# Designing a nanobody against a bacterial nucleoside phosphorylase

The target is a bacterial pyrimidine/purine nucleoside phosphorylase, an enzyme that splits nucleosides into a base and a sugar phosphate. The site is a patch of beta strands and neighboring loops, with a mix of hydrophobic, polar and charged side chains.

Target sequence: MDFTNATIIKKANVYFDGKVSSRTVVLPSGERKTLGFMMPGEYVFGTDAPELMELLAGQAEVRLKEEDPPKTYREGDTFSVPGKSSYSIRAITCLDYCCSYL

Starting nanobody (VHH) sequence: QVQLVESGGGLVQPGGSLRLSCVDSRSISNIYSMNWYRQAPGKERELVAALFSNGYTRYADSVKGRFTISRDNAKNTVYLQMRDLKPEDTAVYYCNLQILNTYGENPWGQGTQVTVSS

Predicted complex (target, then binder):
Amino acid sequence: MDFTNATIIKKANVYFDGKVSSRTVVLPSGERKTLGFMMPGEYVFGTDAPELMELLAGQAEVRLKEEDPPKTYREGDTFSVPGKSSYSIRAITCLDYCCSYL
Amino acid sequence: QVQLVESGGGLVQPGGSLRLSCVDSRSISNIYSMNWYRQAPGKERELVAALFSNGYTRYADSVKGRFTISRDNAKNTVYLQMRDLKPEDTAVYYCNLQILNTYGENPWGQGTQVTVSS
């Protein structure tokens, strides 16, 4: 689903020496999302608000808790992360994603 | 030019404790996370603990409940308090900062050796 009439924040969000980057998009409703890209690699992210991650392309392994077995996600899959938490993600391929802040 | 200086490593008996320190001499702002990694001989470097700017922490499963990451903002120092140390904790421990929107490399320390042996 494409976004219409969105405000696009021009300056990128850059993490992990440039291996992860995104742009913030604000919808007319006030909803905030980031459209992002990850190079192959392993990353750990912290959360404030709950997040819904949507993989638009690529394949990844995700652990919400370090003790969990990794779960594989592919193009079209989504996963939710609780607020005030963290997750680890292994980008098996480059990832194209949309993150919604709930 | 060294931005991060680690200290507090050493030789300790099993069951013992150590506190590692990492001083950020440049008082870097805009930190996304402060991290401790370790690397044992013949193994890949692994994340031990992360402290995010919002205060949330994450620990490797093998150290959960035994290690605590913290920060003293007044001293620009990140700590790793290690308790109930085991021989498998033997490694070189590295401090790392992940800085939001840096277009250069994020800083790493030179490492401090921790050896847990009888």
């Amino acid at each position: 689903m494409d976004f219409t009439n969105a405000t696009i924040i021009k300056k990128a969000n850059v993490y992990f020496d440039g291996k992860v980057s995104s742009r913030t998009v604000v919808l007319p409703s006030g909803e905030r999302k980031t459209l992002g890209f990850m190079m192959p690699g392993e990353y750990v992210f912290g959360t404030d608000a709950p997040e819904l991650m949507e993989l638009l392309a690529g394949q990844a392994e995700v652990r919400l808790k370090e003790e969990d077995p990794p779960k594989t996600y592919r193009e079209g899959d989504t996963f939710s992360v609780p607020g005030k938490s963290s997750y680890s993600i292994r980008a098996i391929t480059c990832l194209d994603y949309c993150c919604s802040y709930l | 030019q060294v931005q991060l200086v680690e200290s507090g490593g050493g030789l300790v008996q099993p069951g013992g404790s150590l506190r590692l320190s990492c001083v950020d001499s440049r008082s870097i702002s805009n930190i996304y996370s402060m991290n401790w990694y370790r690397q044992a001989p013949g193994k890949e470097r692994e994340l031990v603990a992360a402290l995010f700017s919002n205060g949330y922490t994450r620990y490797a499963d093998s150290v959960k409940g035994r290690f605590t990451i913290s920060r003293d903002n007044a001293k620009n120092t990140v700590y790793l308090q290690m308790r109930d140390l085991k021989p498998e904790d033997t490694a070189v421990y590295y401090c790392n900062l992940q800085i939001l929107n840096t277009y250069g490399e994020n800083p790493w320390g030179q490492g401090t050796q921790v050896t847990v042996s009888s």

Nothing here has been assayed: every structure and every effect on binding is a model's prediction. Residues are numbered sequentially along each chain, not by an antibody scheme.

The site spans target residues Lys11 to Asp17, Val44 to Asp48, Arg63 to Glu67 and Lys84 to Ser88. Each step makes one or two replacements in the binder and compares the result with the baseline, the best design so far. Only an improvement is carried forward.

1. Arg58 to Ser: a far worse binder, by prediction. In CDR2, the arginine forms a salt bridge with target Glu66 and packs against Tyr87. It also hydrogen bonds to the target's backbone at Arg63, Leu64 and Ser86, and to the side chains of Ser86 and Ser88. With serine, the model cannot place the binder reliably, probably because a short, neutral side chain cannot span this network.

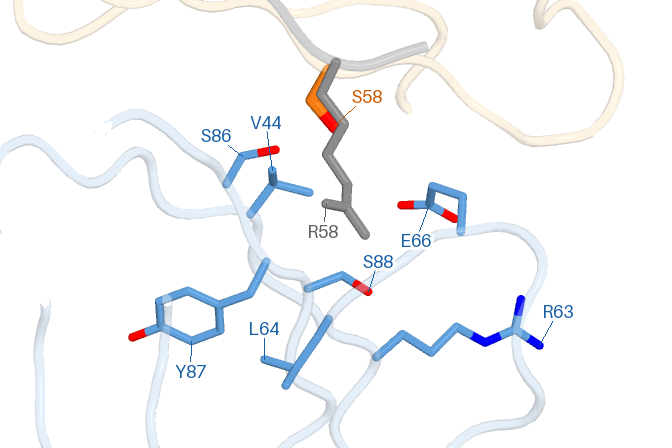
Arg58 to Ser beside target Arg63, Leu64, Glu66 and Ser86 to Ser88, with the old side chain gray, the new one orange and target residues blue. Here and below, any dashes link polar atoms that lie close in one sampled model; the discussion ignores those that don't recur across predictions.

2. With Phe52 to Ile and Asn54 to Lys installed in CDR2, the binder is expected to prove inferior. Phe52 lies across target Val44, Phe45, Gly46 and Ser86, while isoleucine reaches only Val44 and Gly46. Asn54 hydrogen bonds to the target's Thr47 backbone and to Asp48, but lysine only grazes Asp48, despite its opposite charge. Either loss could be responsible.

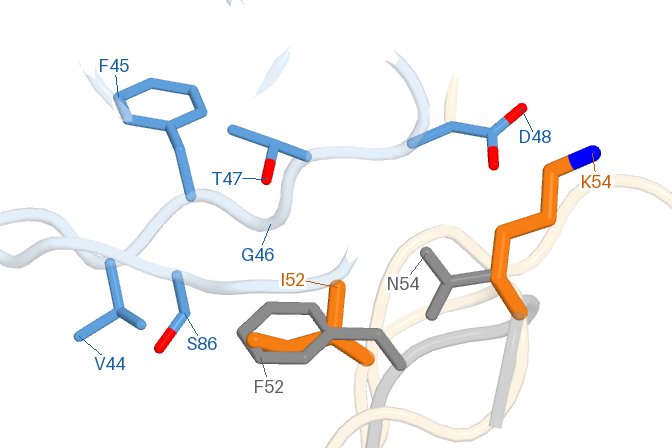
Phe52 to Ile and Asn54 to Lys, with target Val44 to Asp48 and Ser86.

3. Relative to the baseline, Ile28 to Val and Met34 to Lys make the nanobody a better predicted binder. Neither CDR1 position keeps a steady hold on the target, before or after, so the contacts do not explain the gain, and we cannot say which replacement supplies it. Both enter the baseline.

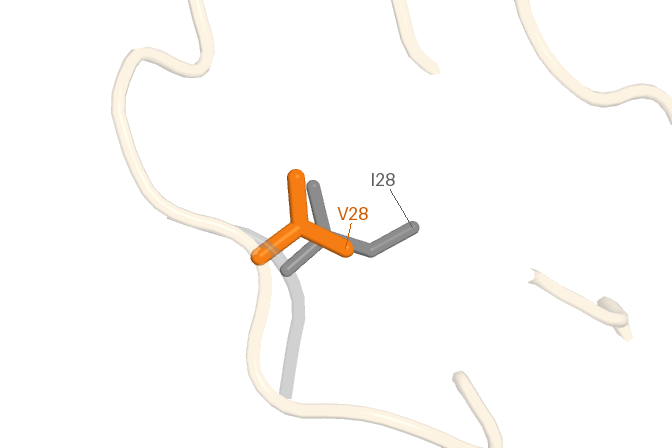
Ile28 to Val, with no target residue near enough to draw.

4. Tyr56 to Glu and Gln98 to Trp: a much worse binder in the model. Tyr56, in CDR2, rests against target Lys84. Gln98, in CDR3, packs against target Phe16 and hydrogen bonds to its backbone. No dependable complex emerges after the replacements. Glutamate might seem a good partner for a lysine, but it gives up the ring's packing surface, and tryptophan adds considerable bulk. Their effects cannot be separated here.

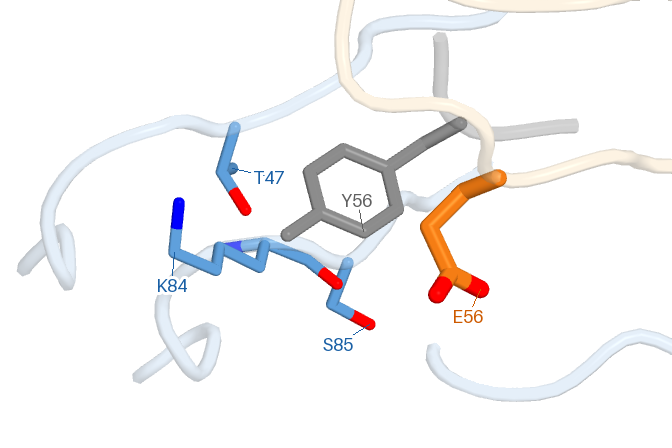
Tyr56 to Glu, with target Thr47, Lys84 and Ser85.

5. With Gln98 to Asn and Leu100 to Ile installed in CDR3, the binder is predicted to be about equivalent. The shorter amide keeps both the packing and the backbone hydrogen bond at target Phe16, and isoleucine meets target Tyr15 as leucine does. Preserving the chemistry appears to preserve the fit. The baseline stands.

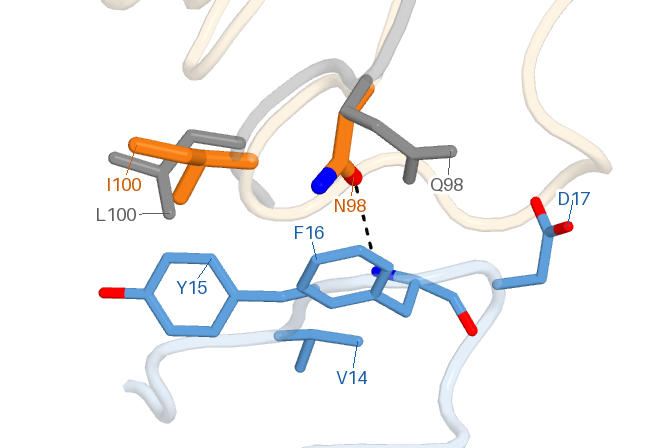
Gln98 to Asn and Leu100 to Ile, with target Val14 to Asp17.

6. Against the baseline, Glu105 to Gly leaves predicted binding about the same. This CDR3 position only brushes target Asp17 with either residue. Removing a negative charge near an aspartate sounds helpful, but the contact may be too marginal to matter. The replacement is not kept.

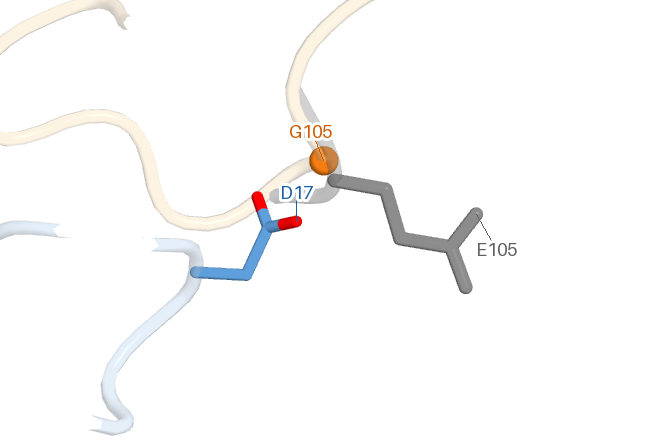
Glu105 to Gly, with target Asp17.

7. Thr57 to Ala: a better binder, as computed. The position lies in CDR2 between the binder's Tyr56 and Arg58, yet neither threonine nor alanine makes lasting contact with the target. The gain belongs to this replacement alone, though the contacts offer no reason for it. Ala57 joins the baseline.

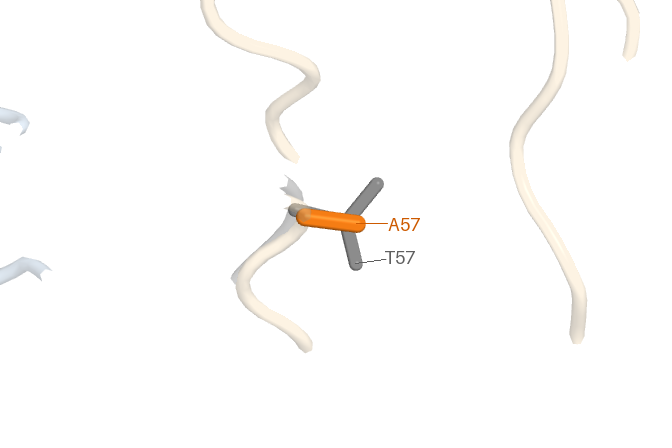
Thr57 to Ala, with no target residue within drawing range.

8. With Leu100 to Val and Glu105 to Gly installed, the binder should prove roughly equivalent, according to the model. Valine still packs against target Tyr15, and glycine stays at the fringe of Asp17. Together with step 5, this suggests that position 100 accepts aliphatic side chains of several shapes. Neither replacement is kept.

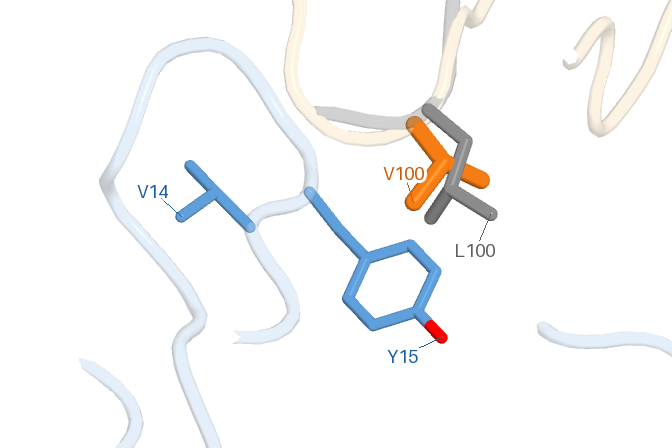
Leu100 to Val, with target Val14 and Tyr15.

9. Relative to the baseline, Phe52 to Val and Leu100 to Val make a far poorer predicted binder. Val100 keeps its contact with target Tyr15 and was tolerated in step 8, so suspicion falls on Val52, which only skims target Val44, Phe45 and Gly46. The surroundings shift too: binder Asn54 loses its hydrogen bond to target Asp48, and binder Arg58 loses its bond to Ser88. Glycine has no side chain, so the strand at target Gly46 probably offers a flat surface that a broad ring covers best.

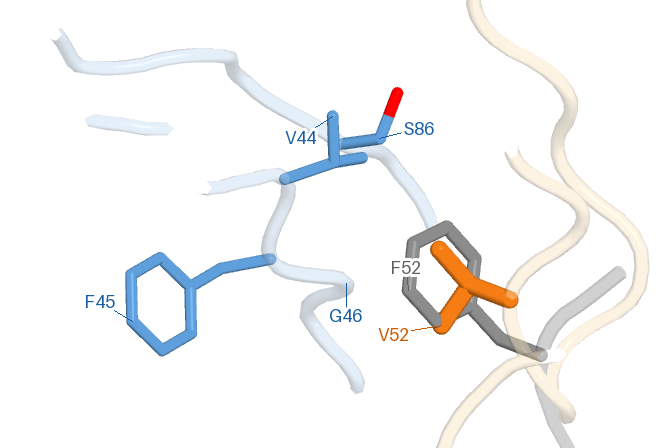
Phe52 to Val, with target Val44, Phe45, Gly46 and Ser86.

10. Arg58 to Thr and Asn101 to Leu: a far worse predicted binder. The model finds no convincing arrangement for the complex. Threonine lacks the reach and charge that arginine brings to target Glu66 and its neighbors. Asn101, in CDR3, hydrogen bonds to the target's Val14 backbone through both its main chain and its side chain, and leucine cannot supply the latter. Step 1 suggests that losing the arginine could be enough, so the cost of Leu101 is unknown.

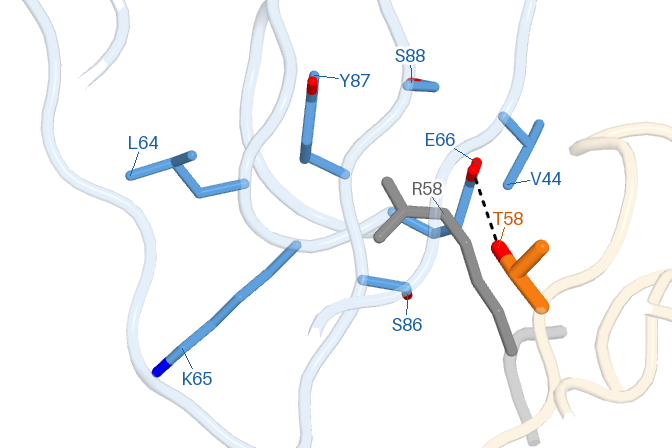
Arg58 to Thr, with target Leu64 to Glu66 and Ser86 to Ser88.

11. With Tyr103 to Phe and Asn106 to Leu installed in CDR3, the binder is modelled as inferior. Phenylalanine retains tyrosine's packing against target Val14. Leucine, however, loses the main-chain and side-chain hydrogen bonds that Asn106 makes to target Asp17, and a new bond from binder Thr102 to Asp17 does not rescue the design. A greasy side chain beside a carboxylate is the likelier problem, though it is not tested alone.

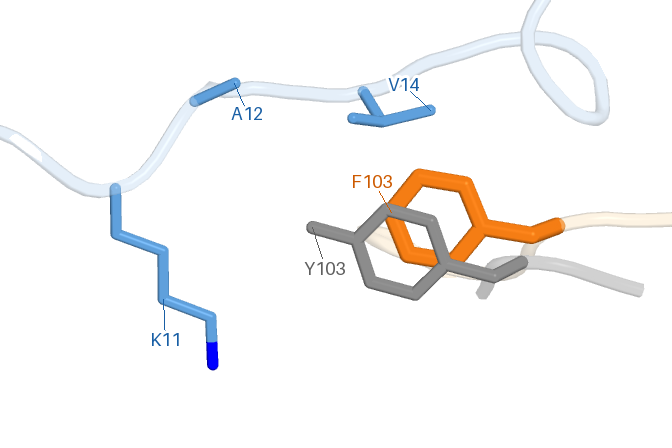
Tyr103 to Phe, with target Lys11, Ala12 and Val14.

12. Compared with the baseline, Asn54 to Ser gives an approximately equivalent binder in the prediction. Serine gives up the hydrogen bonds to the target's Thr47 backbone and Asp48, making only glancing contact with them and Lys84. Those bonds apparently add little, which points toward Ile52 as the trouble in step 2, without clearing Lys54. The baseline keeps asparagine.

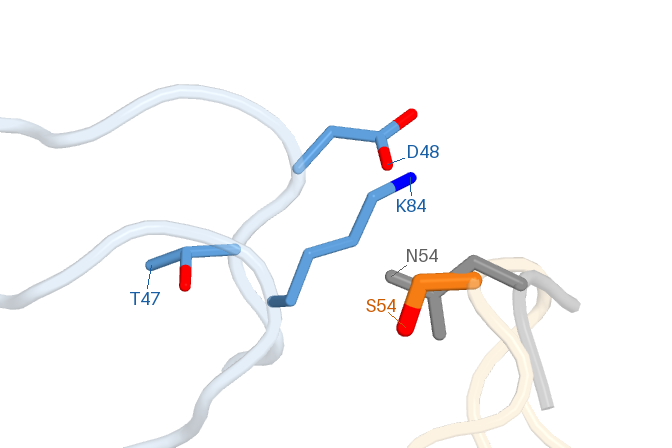
Asn54 to Ser, with target Thr47, Asp48 and Lys84.

13. Phe52 to Ser and Thr102 to Tyr: computed to be a much worse binder, with no reliable placement on the target. Thr102, in CDR3, only grazes target Val14, whereas Phe52 covers Val44 to Gly46 and Ser86. Losing the ring is the more plausible cause, in line with steps 2 and 9, although tyrosine's part is not isolated.

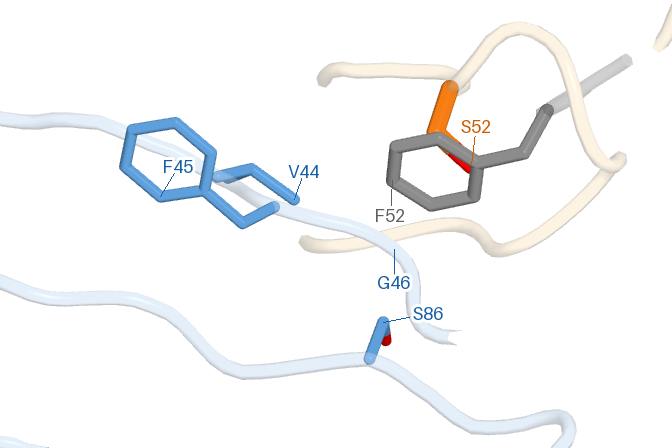
Phe52 to Ser, with target Val44 to Gly46 and Ser86.

14. With Thr102 to Tyr and Glu105 to Gly installed, the binder is expected to prove superior. Tyr102 has no steady target contact and Gly105 only brushes target Asp17, so the contacts leave the gain unexplained. Gly105 made no clear difference in steps 6 and 8, which hints at the tyrosine or the combination, but Tyr102 has not been tried alone. Both enter the baseline.

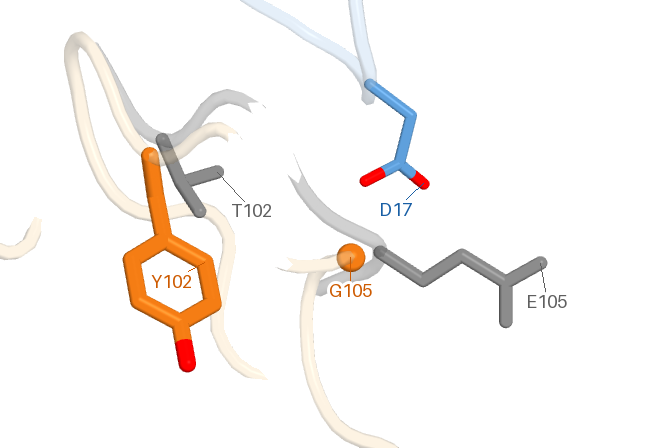
Glu105 to Gly and Thr102 to Tyr, with target Asp17.

15. Relative to the baseline, Arg58 to Ser and Leu100 to Gly make a far poorer binder in the model, which cannot settle on a bound position. Serine removes the arginine's network, which now includes packing against target Lys65, and glycine removes the side chain that meets target Tyr15. Since Ser58 alone did comparable harm in step 1, this tells us little about Gly100.

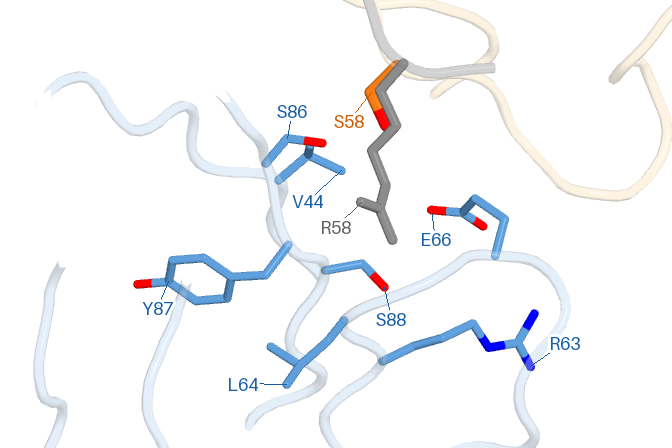
Arg58 to Ser, with target Arg63, Leu64, Glu66 and Ser86 to Ser88.

16. Arg58 to Met and Tyr59 to Lys: a far worse binder, the model predicts. Methionine packs against target Val44, Tyr87 and Ser88 but makes none of arginine's hydrogen bonds or its salt bridge. Position 59, also in CDR2, stays at the edge of target Glu66 with either residue. Binder Asp61 trades its contacts with target Glu66 and Glu67 for a salt bridge to Arg63. Length without polar chemistry seems insufficient at position 58, though Lys59 may share the blame.

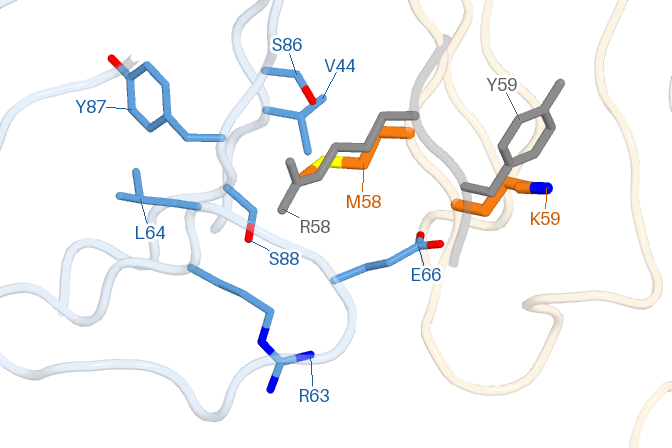
Arg58 to Met and Tyr59 to Lys, with target Val44, Glu66, Tyr87 and Ser88.

17. With Arg58 to Tyr and Gln98 to Trp installed, the binder is predicted to prove inferior. Tyrosine packs against target Val44 and Glu66 and hydrogen bonds to Glu66, but misses the backbone bonds. Tryptophan still contacts target Phe16, without glutamine's hydrogen bond, and binder Phe52 slips off target Val44 and Ser86. The drop is milder than with other replacements of Arg58, perhaps because tyrosine offers both bulk and a hydrogen bond donor.

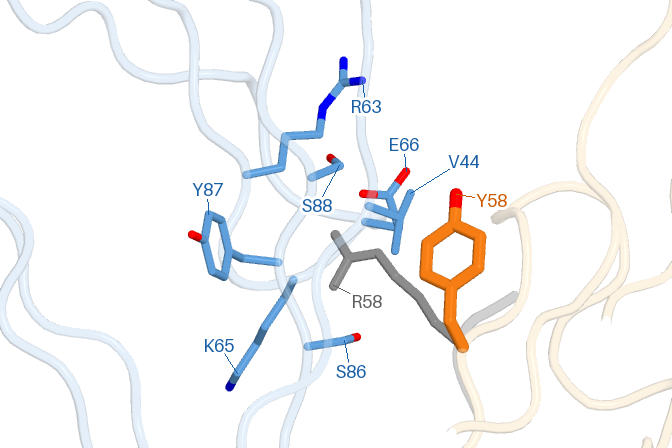
Arg58 to Tyr, with target Val44, Lys65, Glu66 and Ser86 to Ser88.

18. Against the baseline, Arg58 to Ser makes a far poorer predicted binder. This time the model does place the complex, and serine manages a hydrogen bond to target Glu66, but the rest of the network is gone. Binder Tyr56 loses target Lys84, and binder Asp61 sits close to the like-charged Glu66. The earlier gains evidently do not make up for the arginine.

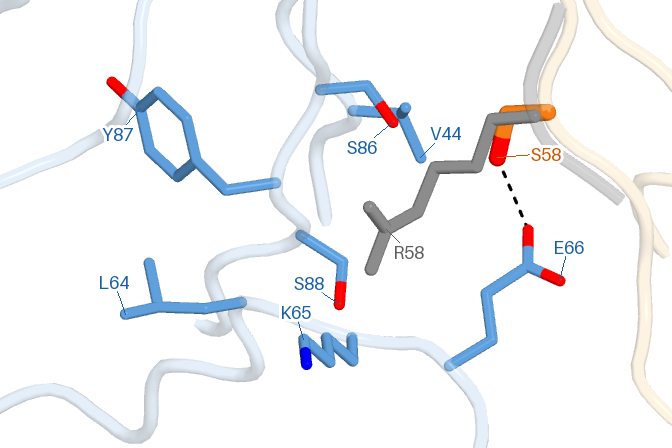
Arg58 to Ser, with target Leu64 to Glu66 and Ser86 to Ser88.

The best design overall is the baseline from step 14, carrying Ile28 to Val, Met34 to Lys, Thr57 to Ala, Thr102 to Tyr and Glu105 to Gly. It is predicted to bind far better than the start, with a confidently modelled interface.

Final nanobody sequence: QVQLVESGGGLVQPGGSLRLSCVDSRSVSNIYSKNWYRQAPGKERELVAALFSNGYARYADSVKGRFTISRDNAKNTVYLQMRDLKPEDTAVYYCNLQILNYYGGNPWGQGTQVTVSS

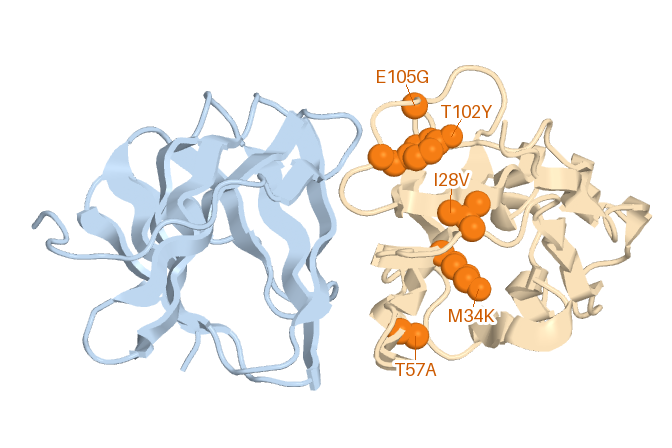
The whole final complex, with the target pale blue, the binder pale orange and side chains that differ from the start as orange spheres.

So what does this target want from a binder? Above all, the predictions favor arginine at position 58, whose long, charged side chain reaches target Glu66 and the surrounding backbone and serines. They also favor phenylalanine at 52, spread over target Val44 to Gly46. Every design that replaces either fares worse.

In CDR3, the predictions support an amide at 98 for target Phe16, an aliphatic side chain at 100 for Tyr15 and an aromatic ring at 103 for Val14. More tentatively, they favor keeping Asn101 on the target's Val14 backbone, Asn106 on Asp17 and Tyr56 against Lys84, each replaced only in pairs. Position 54 accepts asparagine or serine. Binder Tyr32, Leu47 and Lys64 also contact the target, at Tyr15, Val44 and Glu67 respectively, but go untested.

The replacements to avoid, on these predictions, are those that shrink position 52, neutralize position 58 or put a hydrophobic side chain against target Asp17. The modelled gains all come from positions with little or no target contact, so the favored approach is to preserve the central contacts and vary the loop residues around them.